Interviewer: The starting design is a nanobody against a MaoC-like domain-containing protein from Gammaproteobacteria.

The target sequence is: MSEQLCGQSDWFTISQEQINQFADVTKDHQYLHVDPERASKTPLGGTIAHGFLYLSLLPHLMLEALLEKIGQVTILNYGVNRLRFITPVRADSSIRLNWAVLSDQKKGEGRLLTIEVIIETQKGGKPAMMAEWLLYIVDE

The nanobody, numbered sequentially rather than by an antibody scheme, is: QLQLVESGGGLVQAGGSMRLSCAASGSIRNYYMGWHRQAPGKQRELVAAILSFLTYYDDSVKGRFTISRDNTKNTVYLQMNSLKVEDTAVYYCARDGLYPDDLDYWGQGTQVTVSS

Predicted structure:
Amino acid sequence: MSEQLCGQSDWFTISQEQINQFADVTKDHQYLHVDPERASKTPLGGTIAHGFLYLSLLPHLMLEALLEKIGQVTILNYGVNRLRFITPVRADSSIRLNWAVLSDQKKGEGRLLTIEVIIETQKGGKPAMMAEWLLYIVDE
Amino acid sequence: QLQLVESGGGLVQAGGSMRLSCAASGSIRNYYMGWHRQAPGKQRELVAAILSFLTYYDDSVKGRFTISRDNTKNTVYLQMNSLKVEDTAVYYCARDGLYPDDLDYWGQGTQVTVSS
């Protein structure tokens, strides 16, 4: 296989408390996220994390490892392509990020990284999320 | 309307190897592609899947089977090593829908028979 800049995070557990805090911050208190009794009566069997919550975890799950590989540069969040939320993530279950750099191209005075990100669950099978994450490197 | 055609099956002795191919009539890039198998009298089961660089394997085949793909040829492969009699089944290539309303596409299947 050709060498490619990539990585995999440790498993990260998303608790009901974290979901409730995210609901408070984002003002998204849909019952599927914050009402375990009502959510347990749905086919999901319980509450689920917001898709945007585990999207928002990408910096925590990836940046330290990325910066160790490319140097301690300043990175700006540039955008996200082709974001899809696929399988739901139940409260108190774990996710793991898989990432791979698809391209690293000069852009203006810096560089633009395009990184494929895929979040898996411990159940296996279809992932919870996939996207292309775009990071702008403000470089010296 | 996507067509999937499996090939490469047949008879092989236990301990042997075999490579299955699945030719698609359209793009497989960025789709969830999988190999399933169905033994006589059993339910069809997912054996291996690939989405971009991420792969999945059923525990019964980990370390023995390898899924791969060639996006330029729209082809998915399943390399099967150290075959066991219990691997005998019809193997189906699939492009699984990611959302509830997506269509699933299936090939017609190819027989793999592992003799002791």
């Amino acid at each position: 296989m050709s060498e490619q800049l990539c990585g995999q995070s440790d498993w990260f557990t998303i608790s009901q408390e974290q979901i409730n805090q995210f609901a408070d911050v984002t003002k998204d208190h849909q019952y599927l996220h914050v009402d375990p009794e009502r959510a347990s009566k749905t086919p999901l069997g319980g509450t689920i994390a917001h898709g945007f919550l585990y999207l928002s975890l990408l910096p925590h799950l990836m940046l330290e490892a990325l910066l160790e590989k490319i140097g301690q540069v300043t990175i700006l969040n540039y955008g996200v392509n082709r974001l899809r939320f696929i399988t739901p993530v139940r409260a108190d279950s774990s996710i793991r990020l898989n990432w791979a750099v698809l391209s690293d191209q000069k852009k203006g005075e810096g560089r633009l990284l395009t990184i494929e990100v895929i979040i898996e669950t411990q159940k296996g099978g279809k992932p919870a999320m996939m996207a292309e994450w775009l990071l702008y490197i403000v470089d010296e | 309307q996507l067509q999937l055609v499996e090939s490469g099956g047949g008879l092989v002795q236990a301990g042997g190897s075999m490579r299955l191919s699945c030719a698609a009539s359209g793009s497989i890039r960025n789709y969830y592609m999988g190999w399933h198998r169905q033994a006589p009298g059993k339910q069809r089961e997912l054996v291996a899947a690939i989405l971009s660089f991420l792969t999945y394997y059923d525990d019964s085949v980990k370390g023995r089977f390898t899924i791969s793909r060639d996006n330029t040829k729209n082809t998915v492969y399943l390399q099967m090593n150290s075959l066991k009699v219990e691997d005998t089944a019809v193997y189906y290539c699939a492009r699984d829908g990611l959302y509830p309303d997506d269509l699933d596409y299936w090939g017609q299947g190819t027989q793999v028979t592992v003799s002791s």

How does it sit on the target?

Designer: It has no reliable placement. All structures and outcomes here are computed predictions, unconfirmed by measurement. Each step modifies the best design so far, called the reference.

Interviewer: What does tyrosine in place of Leu98, in CDR3, do?

Designer: It is expected to reduce affinity, so leucine stays. Neither version settles into a dependable position, leaving no contacts to explain why.

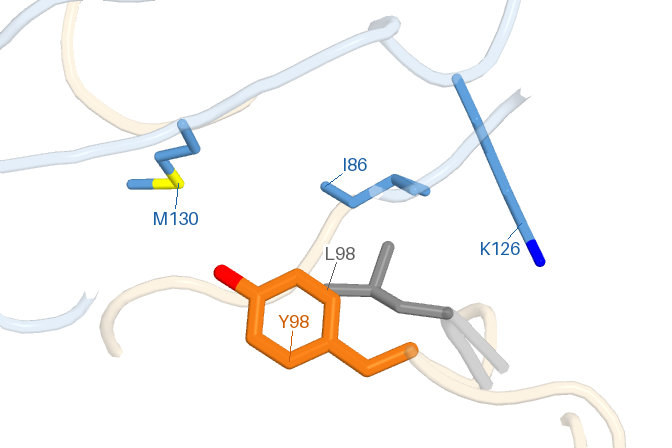
Tyrosine in place of Leu98, with the old side chain gray, the new one orange, and target Ile86, Lys126 and Met130 blue. Only one of the repeated predictions is pictured each time, with dashes for its possible hydrogen bonds; the discussion ignores those that don't recur across predictions.

Interviewer: And valine in place of Leu54, in CDR2?

Designer: That gives a better predicted binder, which becomes the reference. The nanobody now has a defined position, with Val54 against target Asn98 and Ile118. Its branched, nonpolar side chain may suit the surface of that isoleucine.

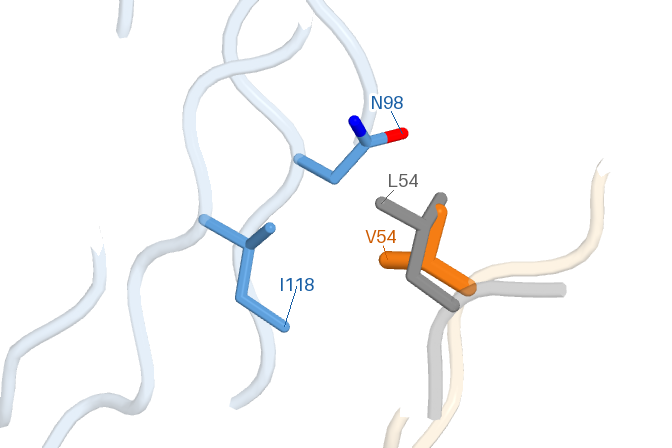
Valine in place of Leu54, with target Asn98 and Ile118.

Interviewer: What about glutamate in place of Asp96, in CDR3?

Designer: It is expected to enhance affinity and is carried forward. Both acids only graze target Lys126. The longer glutamate might bring its charge nearer the lysine, but the contacts don't establish that.

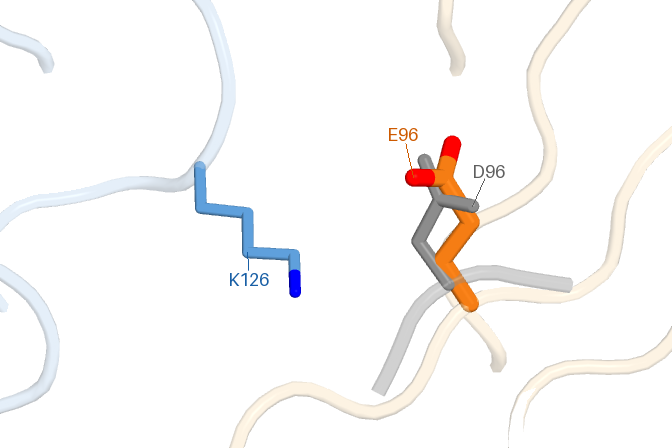
Glutamate in place of Asp96, with target Lys126.

Interviewer: How about phenylalanine in place of Tyr32, in CDR1, with threonine in place of Tyr56, in CDR2?

Designer: Predicted affinity is about the same, and neither is kept. Phe32 loses tyrosine's hydrogen bonds to the backbone of target Gly125 and Lys126, but still lies against both and adds Pro127. Thr56 gives up packing against target Gly124 and only brushes Glu120 and Gly125.

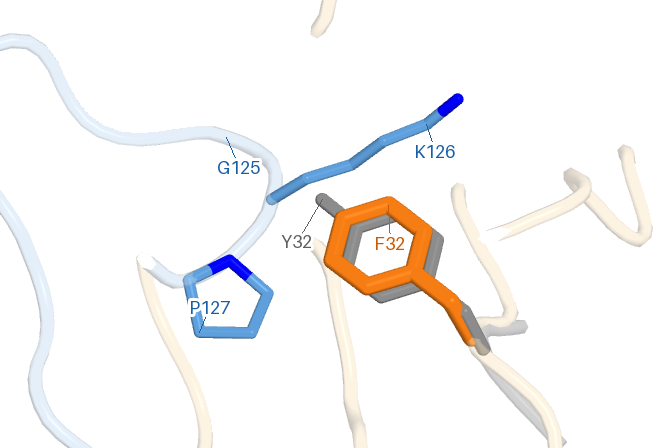
Phenylalanine in place of Tyr32, with target Gly125, Lys126 and Pro127.

Interviewer: And arginine in place of Tyr32?

Designer: This is a far poorer predicted binder, so the reference stands. Tyr32 rests on the target's Gly125 and Lys126 and bonds to their backbone, whereas the arginine variant has no reliable placement. A flexible, positive side chain probably substitutes badly for a ring beside a lysine.

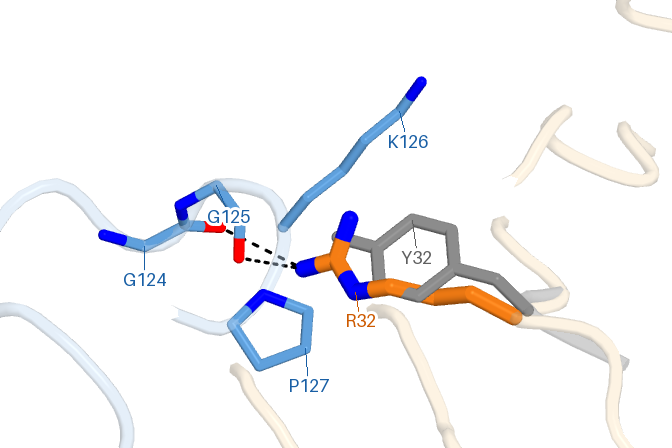
Arginine in place of Tyr32, with target Gly124 through Pro127.

Interviewer: What follows from asparagine in place of both Ser52 and Phe53, in CDR2, plus isoleucine in place of Gly97, in CDR3?

Designer: Together they are expected to reduce affinity and are dropped. Asn52 keeps the hydrogen bond to target Glu116, Ile97 keeps the backbone bond to target Lys126, and binder Asn30 gains contact with target Met130. However, Phe53 covers target Asn98, Trp99, Ala100, Glu116 and Ile118, while Asn53 merely skims Ala100 and Glu116. Losing that coverage is a plausible cause, though it isn't isolated.

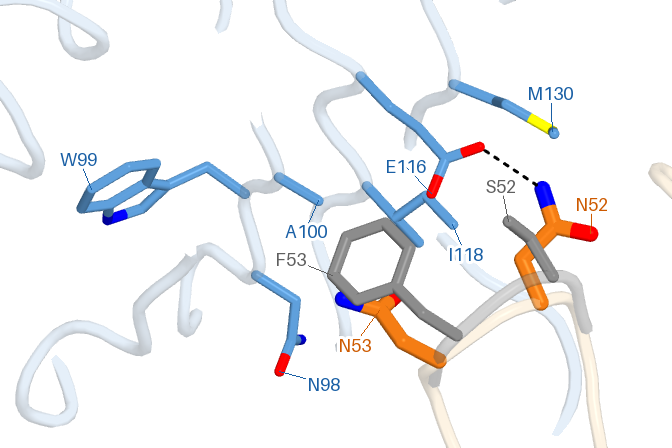
Asparagine in place of Ser52 and Phe53, with target residues including Asn98, Trp99, Ala100 and Glu116.

Interviewer: What about threonine in place of Tyr32 with phenylalanine in place of Tyr56?

Designer: The pair is expected to reduce affinity sharply and is discarded. The tyrosines lie along the target loop from Gly124 to Lys126, and without them the nanobody's position is uncertain. Removing the ring at 32 may matter, but either substitution could contribute.

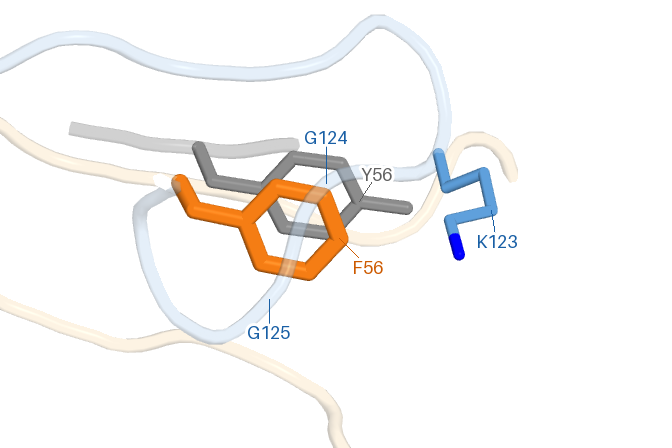
Phenylalanine in place of Tyr56, with target Lys123, Gly124 and Gly125.

Interviewer: And asparagine in place of Ser52 with lysine in place of Glu96?

Designer: That makes a much poorer predicted binder, and the reference is unchanged. Ser52 bonds to target Glu116 and Glu96 sits near target Lys126, but the variant cannot be placed with confidence. Since asparagine preserves that bond in the earlier combination, repulsion between the lysines is the likelier, though unproven, explanation.

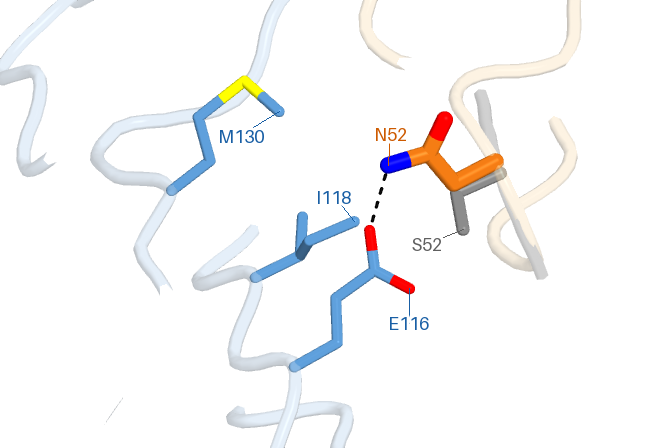
Asparagine in place of Ser52, with target Glu116, Ile118 and Met130.

Interviewer: Suppose phenylalanine in place of Tyr32 and threonine in place of Tyr56 come with valine in place of Leu51, in CDR2?

Designer: Expected affinity hardly moves, so none is adopted. Phe32 again trades hydrogen bonds for contact with target Pro127, and Thr56 only grazes the loop. The shorter Val51 retains target Pro127 and Met130 but loses Ile118, which seems tolerable here.

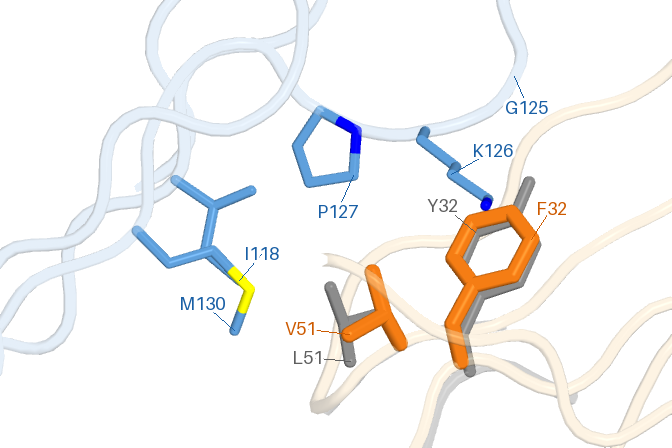
Phenylalanine in place of Tyr32 and valine in place of Leu51, with target Ile118, Gly125, Lys126, Pro127 and Met130.

Interviewer: Within CDR2, what about alanine in place of Ser52, histidine in place of Phe53 and tyrosine in place of Val54?

Designer: The result is a comparable predicted binder, and the reference stays. Ala52 cannot keep serine's hydrogen bond to target Glu116, but His53 supplies one, covers the same surface as phenylalanine and bonds to the backbone of target Asn98 and Trp99. Tyr54 keeps target Ile118, exchanges Asn98 for Glu120 and bonds to the Gly125 backbone. Burying polar groups means stripping away their water, which may offset the new bonds.

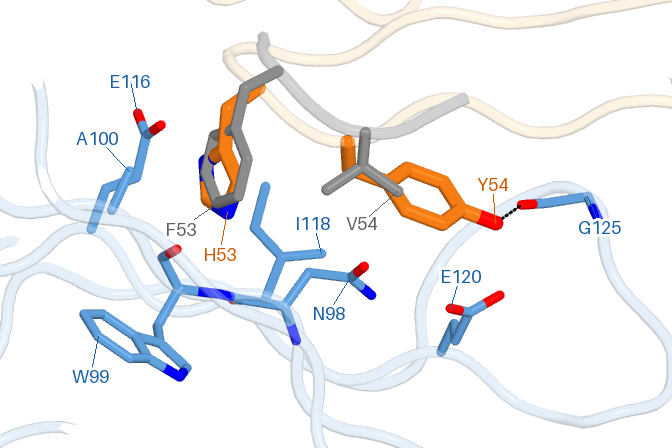
Histidine in place of Phe53 and tyrosine in place of Val54, with target residues including Asn98, Trp99, Glu116 and Gly125.

Interviewer: And glutamate in place of Asp102, in CDR3?

Designer: Predicted affinity is essentially unchanged, so aspartate remains. Neither residue has a lasting contact with the target, and the charge is the same.

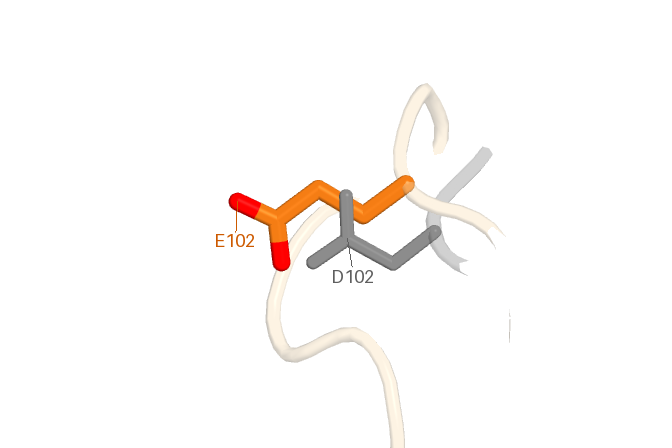
Glutamate in place of Asp102, with no target residue close enough to draw.

Interviewer: What happens with arginine in place of Tyr32, valine in place of Leu51 and aspartate in place of Glu96?

Designer: This step is expected to reduce affinity greatly and is not kept. The nanobody loses its defined position, in which Tyr32 holds the target loop and Leu51 meets a hydrophobic patch. Arginine alone has a similar effect, so it may be enough to explain this.

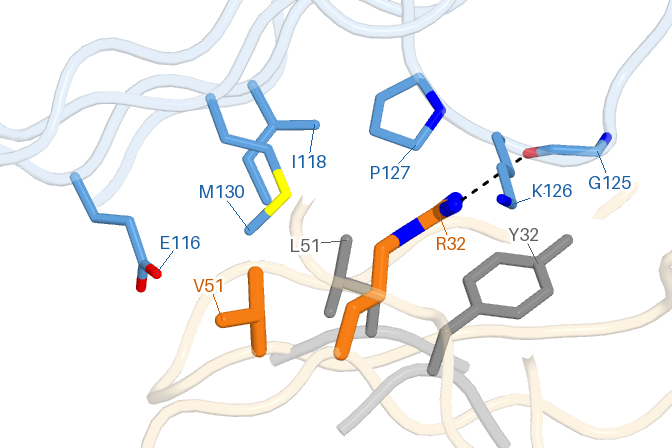
Arginine in place of Tyr32 and valine in place of Leu51, with target residues including Ile118, Lys126 and Met130.

Interviewer: And tryptophan in place of Leu51?

Designer: It is a far poorer predicted binder, so leucine stays. Both side chains meet target Ile118, Pro127 and Met130, so the contacts alone don't explain it. The bulky indole may crowd a space that accommodates leucine or valine.

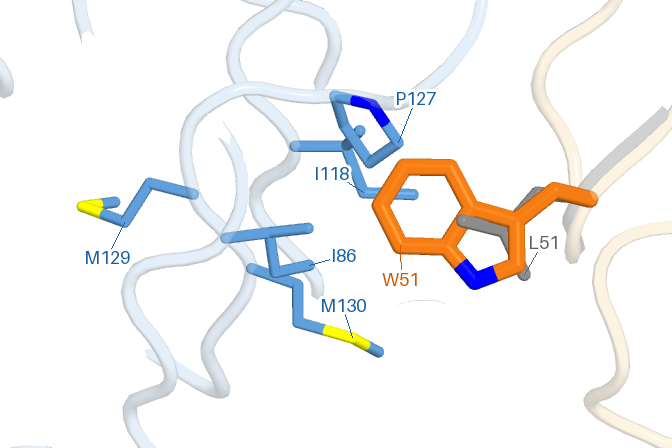
Tryptophan in place of Leu51, with target residues including Ile118, Pro127 and Met130.

Interviewer: How about phenylalanine in place of Tyr32 with, in CDR3, aspartate in place of Gly97 and threonine in place of Pro100?

Designer: The combination is expected to enhance affinity and becomes the reference. Phe32 rests on target Gly125 and Lys126 without hydrogen bonds, Asp97 loses glycine's backbone bond to that lysine, and Thr100 newly brushes target Arg84. Elsewhere, binder Glu96 forms a salt bridge with target Lys126, while binder Tyr56 and Leu98 gain packing against target Gly125 and Pro127, respectively. The loops may be settling differently, but no single substitution can take the credit.

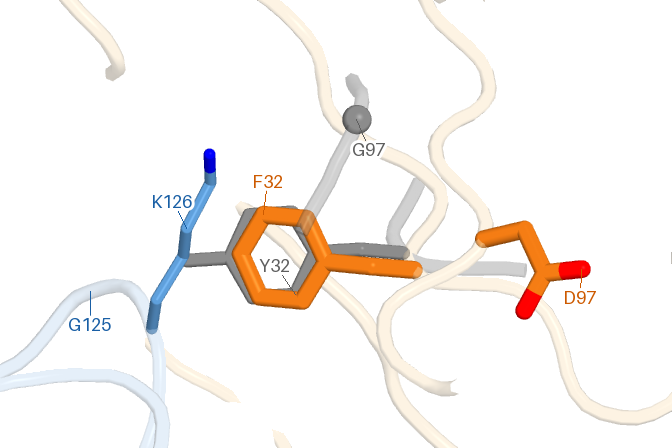
Phenylalanine in place of Tyr32 and aspartate in place of Gly97, with target Gly125 and Lys126.

Interviewer: What about isoleucine in place of Leu51 with tryptophan in place of Leu98?

Designer: A much poorer predicted binder results, and both leucines stay. They share target Pro127 and Met130, with Leu98 also reaching target Ile86 and Lys126, whereas the variant has no dependable placement. Tyrosine at 98 also fares worse, suggesting that large rings fit badly there, though isoleucine may contribute.

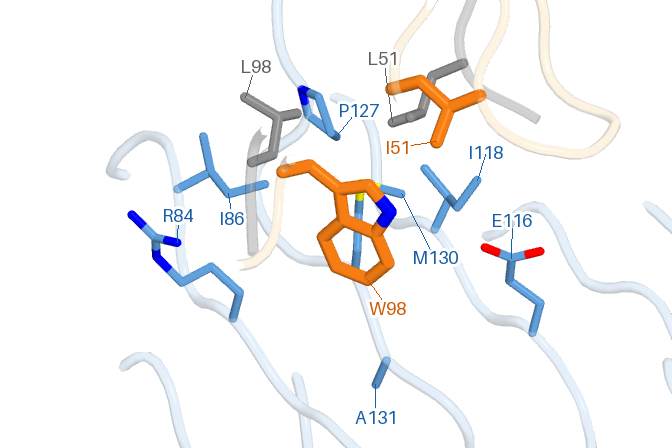
Isoleucine in place of Leu51 and tryptophan in place of Leu98, with target residues including Ile86, Ile118, Pro127 and Met130.

Interviewer: And valine in place of Ile28, in CDR1, with threonine in place of Tyr56?

Designer: This is a better predicted binder, and both are kept. Neither residue at 28 steadily touches the target. Tyr56 lies against target Gly124 and Gly125, while Thr56 keeps Gly125 and hydrogen-bonds to its backbone. That bond may help, but it is absent from the earlier threonine variants, and the substitution isn't isolated.

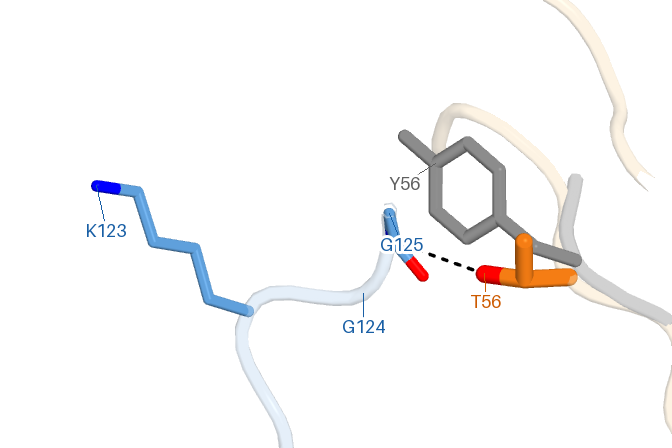
Threonine in place of Tyr56, with target Lys123, Gly124 and Gly125.

Interviewer: Which design is best overall?

Designer: That last one, carrying Val28, Phe32, Val54, Thr56, Glu96, Asp97 and Thr100. It is a far better predicted binder than the start, with moderate confidence in its modelled interface.

Its sequence is: QLQLVESGGGLVQAGGSMRLSCAASGSVRNYFMGWHRQAPGKQRELVAAILSFVTTYDDSVKGRFTISRDNTKNTVYLQMNSLKVEDTAVYYCAREDLYTDDLDYWGQGTQVTVSS

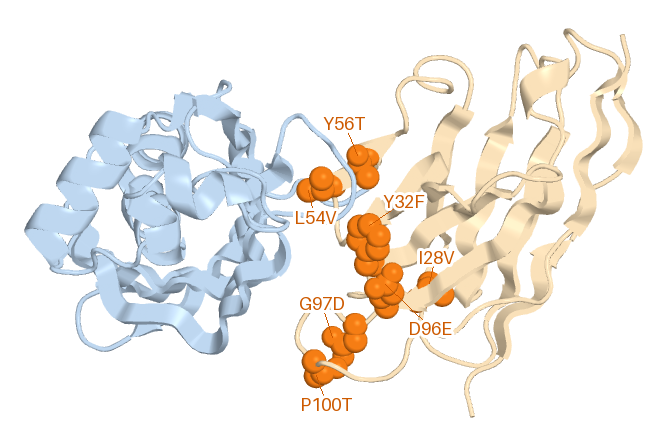
The final complex, with the target pale blue, the binder pale orange and side chains that differ from the start as orange spheres.

Interviewer: So what does this target want from a binder?

Designer: The predictions favor medium-sized aliphatic side chains at binder positions 51 and 98, against target Pro127 and Met130. Along the target's strands, they favor a ring at 53 over Asn98 through Ala100, valine at 54 beside Ile118, and a hydrogen-bond donor, such as binder Ser52, for Glu116.

At the target's Gly125 and Lys126, they favor an aromatic ring at binder position 32, glutamate at 96 and, in the final setting, threonine at 56. Binder Tyr99 also covers target Arg82 through Arg84 and Met130, and binder Asp101 forms a salt bridge with target Arg84, although no step varies either.

They disfavor arginine at 32, tryptophan at 51 and large rings at 98. Less certainly, because the evidence comes from combinations, they also argue against lysine at 96 and small polar replacements for the rings at 32 and 53.